Substitutions in an Antibody Fv Designed against a Thioredoxin Family Protein

The target was a thioredoxin family protein from an Acholeplasmataceae bacterium.

Target sequence: MVNMITYLNSLNYNKEVTLNKKRVILLFTASWCLACDEILPKYEQWAKRYSNKLEFKIVDMHKNKRIVKKYDVASSLTFLIIENKTVINRFAGMQTDETFDYFINRK

Starting Fv, numbered sequentially along each chain: VH: QVQLVQSGAEVKKPGSSVKVSCKVSGGSFRYYVINWVRQAPGQGLEWMGRIIPIRGKTNYAQKFQGRVTITADESTSTAYMELSSLRSEDTAVYYCARKDLSSNDDIWGQGTMVTVSS VL: DIQMTQSPSSLSASVGDRVTITCQASQDIFIALNWYQHKPGKAPNLLISDARVLLTGVPSRFSGSGSGTHFTFTISSLQPEDIATYYCQHIFDKDSGTFGQGTKLEIK

Modelled complex:
């Protein structure tokens, strides 16, 4: 029932990211990214678990080339943590519960 | 370390079939894609198809649709490519390659020479 | 199927030259493109993924660029060990992994 994840597009990007005073995590996905299919259930679980710390967003790279260019994202399965319009952390690849927790709690 | 070891060279007659094996040691199958690629003498690389073993999902190049079957046996960590109705132009080195879904690293088997002669 | 067309089919260059190989896709594949190096007697070697991402251990003289339908692979200063055939490959749809026809690179 509860959808804790927002899919970004050109219409909602400013509201959800630029003007958002809360900490935001972006996951960059692509239709050719097979690992993205495997991570999505985990990302949904993390969105519920960490809802009091971060707002969870997904960016489809092919549909959002301007966002991809803005953050110079080179590949799918890239995570960006943004606070106060600034990227404060960037990591990529498959994550365990432990590695994800480490990256989101980093300084 | 992940290694891919393929079955040995084969000589086949036209009209028969060949089944090449590719054993993967090390790592989990959960995030792997196994691709099959061939190269005929003097020709370029030709993608034949792939399997995602955890899902059993296959995709085949249109050229080979109907002649190629790719399977995986997770209990032995072995992928198979079977090509039927062999012709002389199927003479080639056949490679399996594993792509880790969580990284861009690519690991190839040693290749299997299949010679189709009349 | 998405078709991949490489140019040129063969190329001769001197050590130290800048070498450029291009690849064109028959439809928009955004950045879903790999570059492989294939030397005789060896398995193909992935150099660049996602159009421009250099794999670990690949020398920095190799680079890739482009998006959409036009892609460029560059060797900034050709070395003798770079003699090989180079291939682009799309991975845009989960259904296909078609290679270009290849570019044979030789030293003058």
């Amino acid at each position: 029932m509860v959808n804790m994840i927002t899919y970004l597009n050109s219409l909602n990007y400013n509201k959800e990211v630029t003007l958002n005073k809360k900490r935001v995590i972006l996951l960059f996905t692509a239709s050719w990214c097979l690992a993205c299919d495997e991570i999505l259930p985990k990302y949904e679980q993390w969105a519920k678990r960490y809802s009091n710390k971060l707002e969870f967003k997904i960016v489809d790279m092919h549909k959002n080339k301007r966002i991809v260019k803005k953050y110079d994202v080179a590949s799918s399965l890239t995570f960006l943590i943004i606070e106060n319009k600034t990227v404060i952390n960037r990591f990529a690849g498959m994550q365990t519960d432990e590695t994800f927790d480490y990256f989101i709690n980093r300084k | 370390q992940v290694q891919l070891v393929q079955s040995g060279a084969e000589v086949k007659k036209p009209g028969s079939s060949v089944k090449v094996s590719c054993k993967v040691s090390g790592g989990s199958f959960r995030y792997y894609v196994i691709n099959w690629v061939r190269q005929a003498p003097g020709q370029g690389l030709e993608w034949m198809g792939r399997i995602i073993p955890i899902r059993g999902k296959t995709n085949y190049a249109q050229k080979f649709q109907g002649r190629v079957t790719i399977t995986a046996d997770e209990s032995t960590s072995t992928a198979y490519m079977e090509l039927s109705s062999l012709r002389s132009e199927d003479t080639a080195v056949y490679y399996c390659a594993r792509k880790d879904l969580s990284s861009n690293d690519d690991i190839w088997g040693q290749g299997t020479m299949v010679t189709v002669s009349s | 199927d998405i078709q991949m067309t490489q140019s040129p089919s063969s190329l001769s260059a001197s050590v130290g030259d800048r070498v450029t190989i291009t690849c064109q896709a028959s439809q928009d594949i955004f950045i879903a493109l790999n570059w492989y190096q294939h030397k005789p007697g060896k398995a193909p070697n992935l150099l660049i993924s996602d159009a421009r991402v250099l794999l670990t251990g690949v020398p920095s003289r190799f680079s890739g660029s482009g998006s959409g339908t036009h892609f460029t692979f560059t060797i900034s200063s050709l070395q003798p060990e770079d003699i090989a055939t180079y291939y682009c490959q799309h991975i845009f749809d989960k259904d296909s992994g078609t290679f270009g026809q290849g570019t044979k690179l030789e030293i003058k």

Every structure and outcome described here came from a computational prediction of the interface, and none was measured in a laboratory.

1. The first trial combined VH L101Y and VH S102D, and the variant ranked far worse than the starting design. In CDR-H3, L101 had rested against target L34 and A35, and S102 against target M94. The variant could not be placed on the target with confidence. A bulkier ring or a new charge may have suited these nonpolar neighbours poorly, but the two effects were not separated.

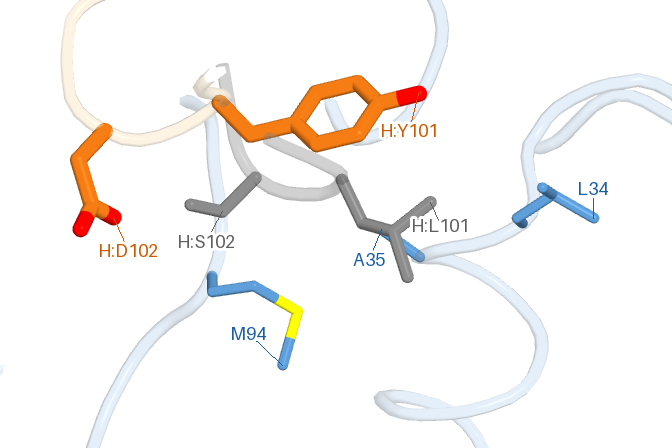
VH L101Y and S102D are overlaid on the earlier pose near target L34, A35 and M94, with old side chains gray, new ones orange and target residues blue. The close-ups each come from a single predicted structure, whose polar contacts are dashed; only those that persist from model to model count as bonds in the text.

2. VL D93N left the ranking about the same. Neither the aspartate nor its neutral amide made a persistent target contact from this CDR-L3 position, suggesting that the charge mattered little. The starting design remained the current lead.

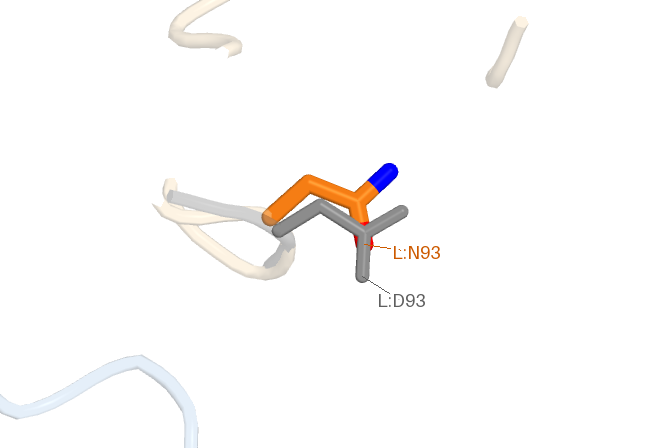
VL D93N is shown, with no target residue near enough to draw.

3. With VL D50M and VL R52D together, the design ranked far worse. These CDR-L2 residues had faced a target loop, D50 lying against S75 while R52 touched A74 and formed a salt bridge with D72. No reliable binding geometry emerged afterwards. An aspartate facing target D72 could have turned attraction into repulsion, although the methionine may also have contributed.

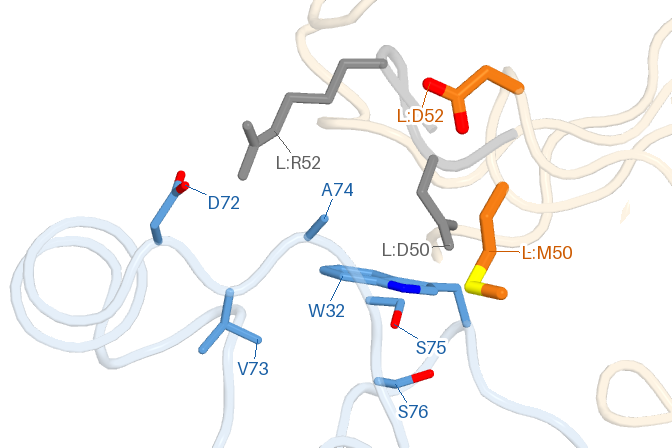
VL D50M and R52D are shown with target W32, D72, V73, A74, S75 and S76.

4. The pairing of VH R55Y and VL R52W also ranked far worse. VH R55, in CDR-H2, had formed a salt bridge with target E38, as VL R52 had with target D72. With both arginines replaced, the placement of the Fv became uncertain. Aromatic rings supply bulk but no positive charge, so lost charge pairing was a plausible cause, though neither site could be blamed individually.

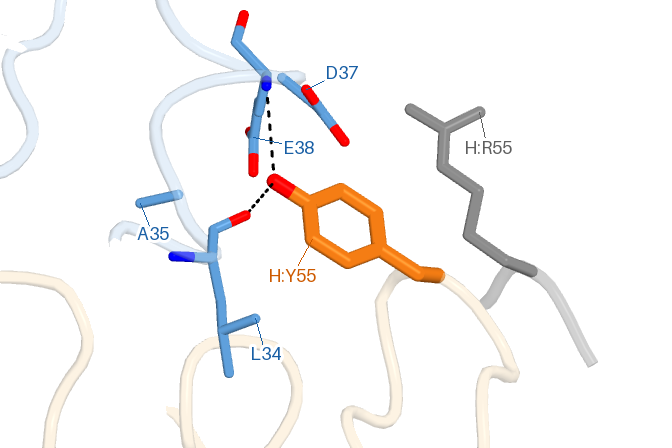
VH R55Y is shown with target L34, A35, D37 and E38.

5. VL F92A ranked worse than the current lead. The CDR-L3 phenylalanine had packed against target W32 and H62, whereas alanine only grazed target S31 and W32. A methyl group was probably too small to replace a ring in contact with these aromatic side chains.

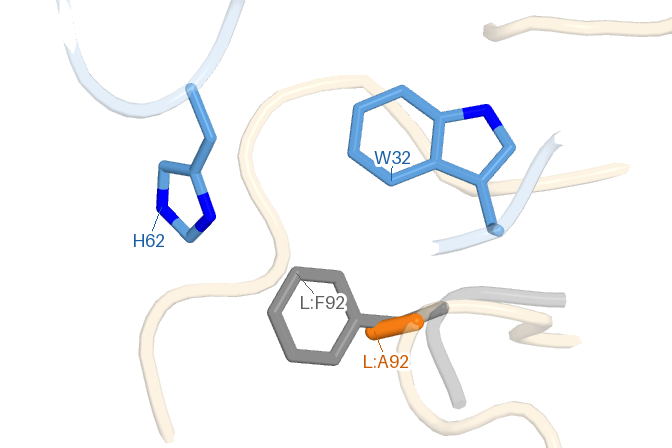
VL F92A is shown beside target W32 and H62.

6. VH S102W ranked better and became the current lead. Serine had reached only target M94, but tryptophan extended along the same loop to cover Q95 and T96 as well. Elsewhere, VL K94 gained contact with target W32. The broad indole ring probably buried surface that the small serine had left exposed.

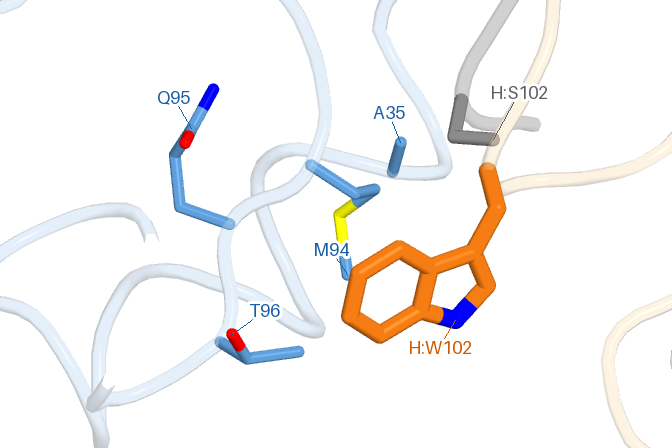
VH S102W is shown with target A35, M94, Q95 and T96.

7. Introducing VH R50S with VL I91T gave a design that ranked worse. In CDR-H2, serine lost the contact that R50 had made with target L34, and VH I52 also fell away from that leucine. In CDR-L3, threonine merely brushed target W32, against which I91 had packed. Both smaller side chains appeared to uncover hydrophobic target surface, but their separate costs were unknown.

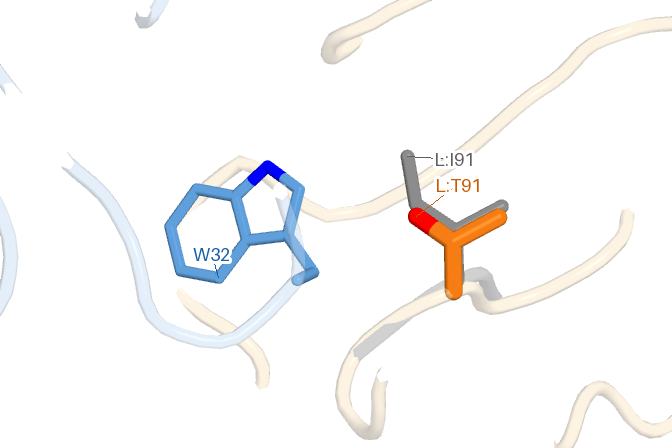
VL I91T is shown beside target W32.

8. The variant carrying VH I54K and VL D28H ranked far worse. VH I54, in CDR-H2, had been in marginal contact with target E38, and lysine made no lasting contact despite its complementary charge. In CDR-L1, histidine reduced the salt bridge between D28 and target K65 to a glancing touch. VH Y31 gained contact with target E38, but VH I52 lost target L34, VL F30 lost target M61, and VL F92 lost target H62.

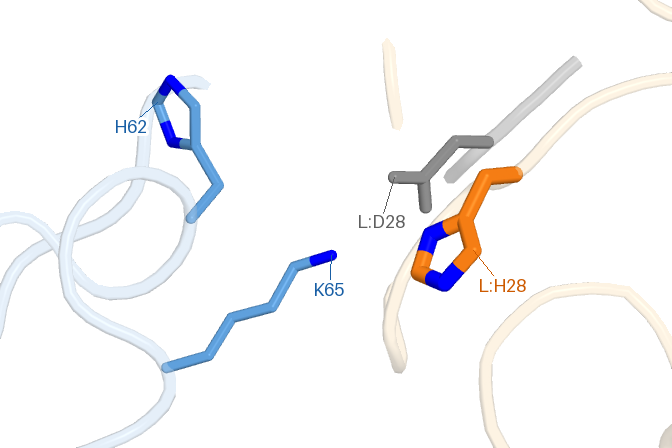
VL D28H, from the paired variant, is shown with target H62 and K65.

9. On its own, VL D28H likewise ranked far worse, so it was sufficient for a decline of the kind seen in trial 8. The salt bridge to target K65 again disappeared, as did the contacts of VL F30 with target M61 and VL F92 with target H62. A new hydrogen bond from VH R55 to the backbone of target D37 did not compensate. The aspartate seemed to help hold both phenylalanines against the target helix.

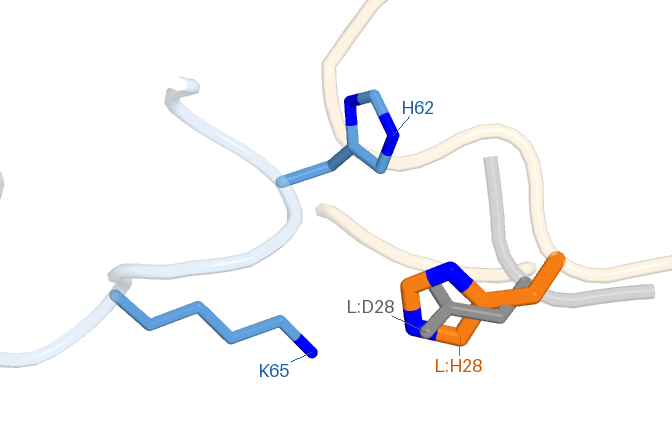
VL D28H alone is shown with target H62 and K65.

10. A valine at the position tested in trial 5, VL F92V, ranked worse. It made a backbone hydrogen bond to target S31 but gave up the packing against target W32 and H62. Taken with the alanine result, this suggested that hydrophobicity alone was insufficient and that the reach or flat face of the ring mattered.

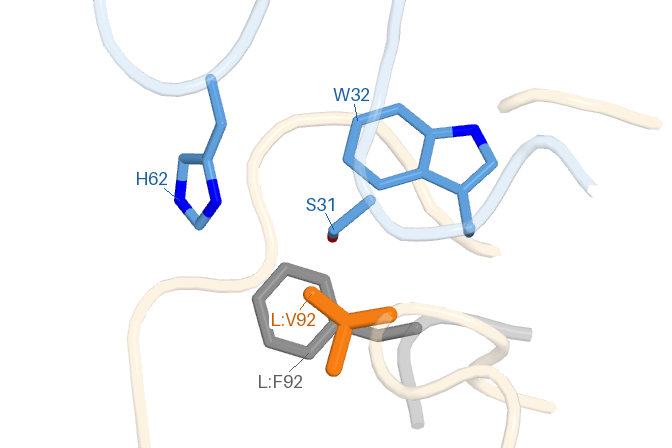
VL F92V is shown with target S31, W32 and H62.

11. VL D28Q ranked worse, though by less than the histidine variant. Glutamine kept no stable target contact, and VL F30 and VL F92 again lost target M61 and H62, respectively. Since both replacements removed the carboxylate and disturbed the same packing, a negative charge opposite target K65 appeared important. The contacts did not explain why histidine cost more.

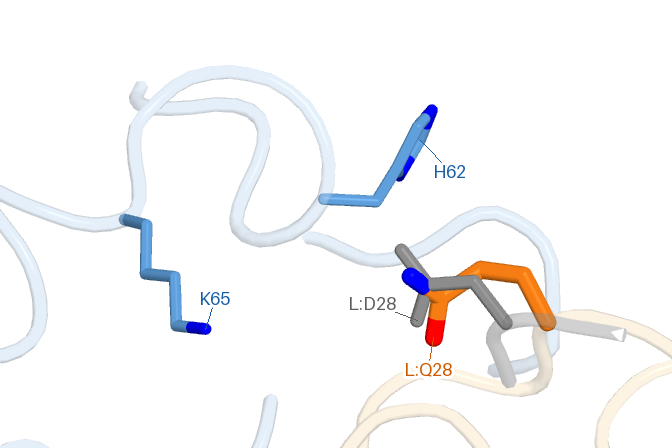
VL D28Q is shown with target H62 and K65.

12. Together, VL R52V and VL V53I ranked worse. Valine at 52 retained neither the salt bridge to target D72 nor the contact with target A74. Isoleucine at 53 only skimmed target A74 and S75, where valine had sat against A74, and VL D50 lost target S75. CDR-L2 thus loosened from this loop, plausibly for want of the arginine, although that substitution was not tested alone.

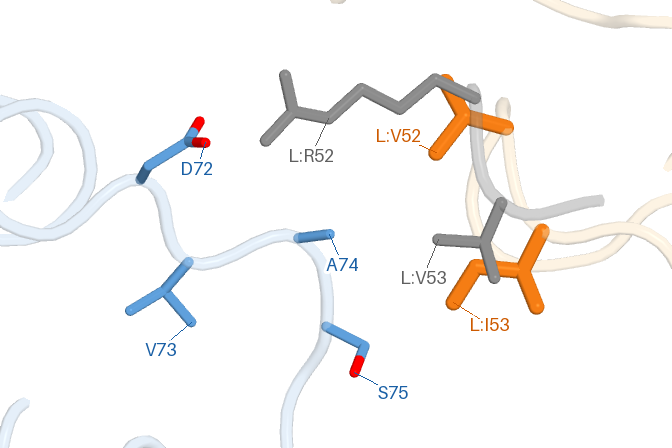
VL R52V and V53I are shown with target D72, V73, A74 and S75.

13. After the single substitution VL F30R, the design ranked far worse. This CDR-L1 phenylalanine had nestled among target W32, M61, H62, K65 and V68, and the arginine variant yielded no dependable model of the complex. A flexible cation was probably a poor fit for a largely nonpolar site bordered by a lysine.

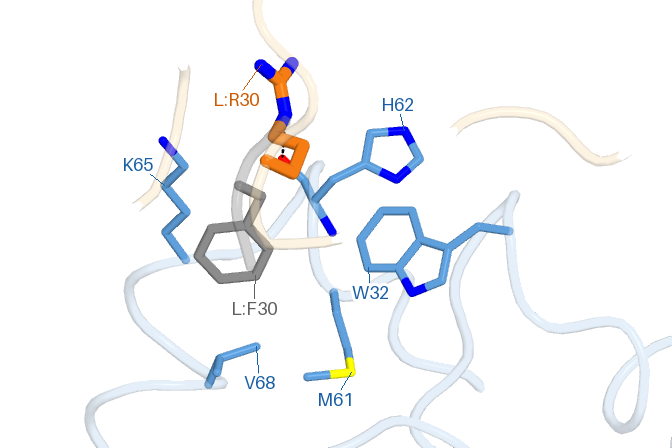
VL F30R is shown among target W32, M61, H62, K65 and V68.

14. VH K99Y with VL L33V ranked better, and both were carried into the current lead. Neither position, in CDR-H3 and CDR-L1 respectively, touched the target consistently before or after. VL D50, however, gained a hydrogen bond to target W32, while VL K94 lost its contact with that tryptophan. The pair may have adjusted the binding loops indirectly, but neither substitution could be credited alone.

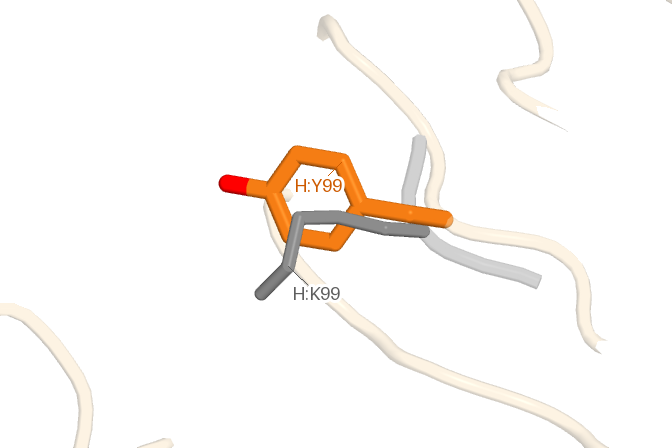
VH K99Y is shown, with no target residue within drawing range.

15. VH D106E ranked better and was retained in the current lead. It lengthened an acidic CDR-H3 side chain by one methylene group, and neither form engaged the target steadily. The contacts offered no explanation for the gain.

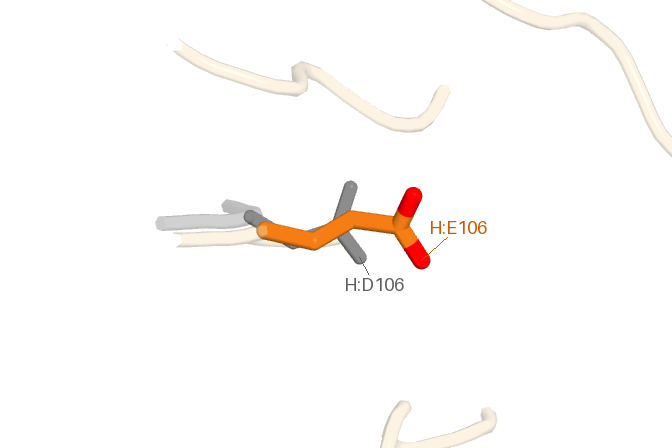
VH D106E is shown, with no target residue close enough to include.

16. Repeated on the current lead, VL D93N again ranked about the same and was not kept. Both residues still lacked a sustained target contact, consistent with a position indifferent to this loss of charge.

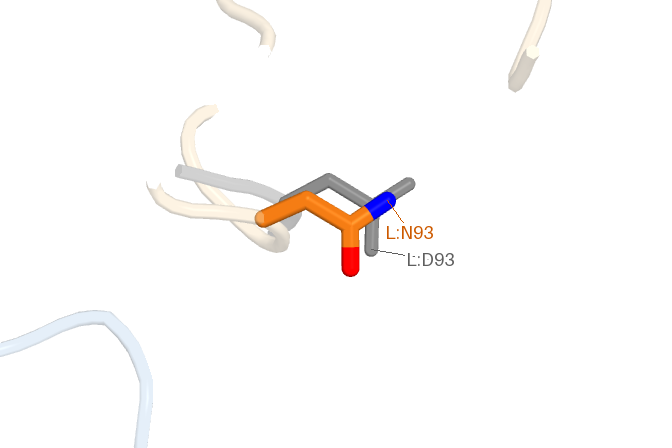
VL D93N is shown again, with no target residue near enough to appear.

17. The ranking was essentially unchanged by VL L55H, and the current lead stood. Neither leucine nor the more polar histidine made regular contact with the target from this CDR-L2 position, which probably explained the tolerance.

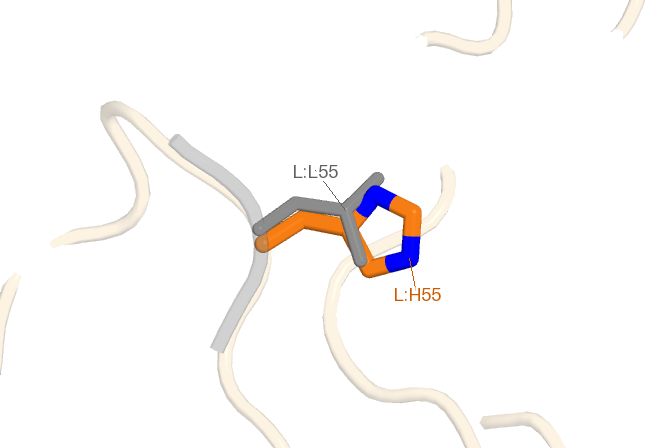
VL L55H is shown, with no target residue close enough to draw.

The best design overall was that of trial 15, carrying VH K99Y, S102W and D106E with VL L33V. It ranked far better than the starting design, and its interface was predicted with confidence.

Final Fv: VH: QVQLVQSGAEVKKPGSSVKVSCKVSGGSFRYYVINWVRQAPGQGLEWMGRIIPIRGKTNYAQKFQGRVTITADESTSTAYMELSSLRSEDTAVYYCARYDLWSNDEIWGQGTMVTVSS VL: DIQMTQSPSSLSASVGDRVTITCQASQDIFIAVNWYQHKPGKAPNLLISDARVLLTGVPSRFSGSGSGTHFTFTISSLQPEDIATYYCQHIFDKDSGTFGQGTKLEIK

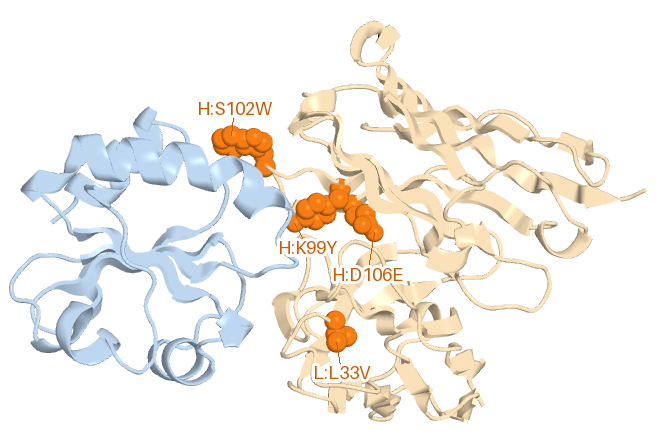
The final complex is shown with the target pale blue, the binder pale orange and the side chains that differ from the start as orange spheres.

The predictions favored close nonpolar packing around target W32 and the neighbouring helix bearing M61, H62, K65 and V68. Phenylalanines at VL 30 and 92 served this site, supported at W32 by VL I31, A32 and I91 and a hydrogen bond from VL D50. Target L34 was covered by VH V33, R50, I52 and L101 and by VL K94. Along target M94 to T96, a large aromatic residue at VH 102 was preferred to serine.

Around this packing, the favored designs matched charges: VL D28 with target K65, VL R52 with target D72, VH R55 with target E38, and VL K94 with target D37. The evidence was most direct for VL D28, since the arginines were changed only in paired substitutions and VL K94 was never varied. VH Y99, VH E106 and VL V33 were worth retaining despite their lack of steady target contact, whereas VL 93 and 55 tolerated the substitutions tried. The predictions argued against placing arginine at VL 30, shrinking VL F92 or removing the carboxylate at VL 28 and, less conclusively, against replacing the salt-bridging arginines or trimming the side chains that covered target W32 and L34.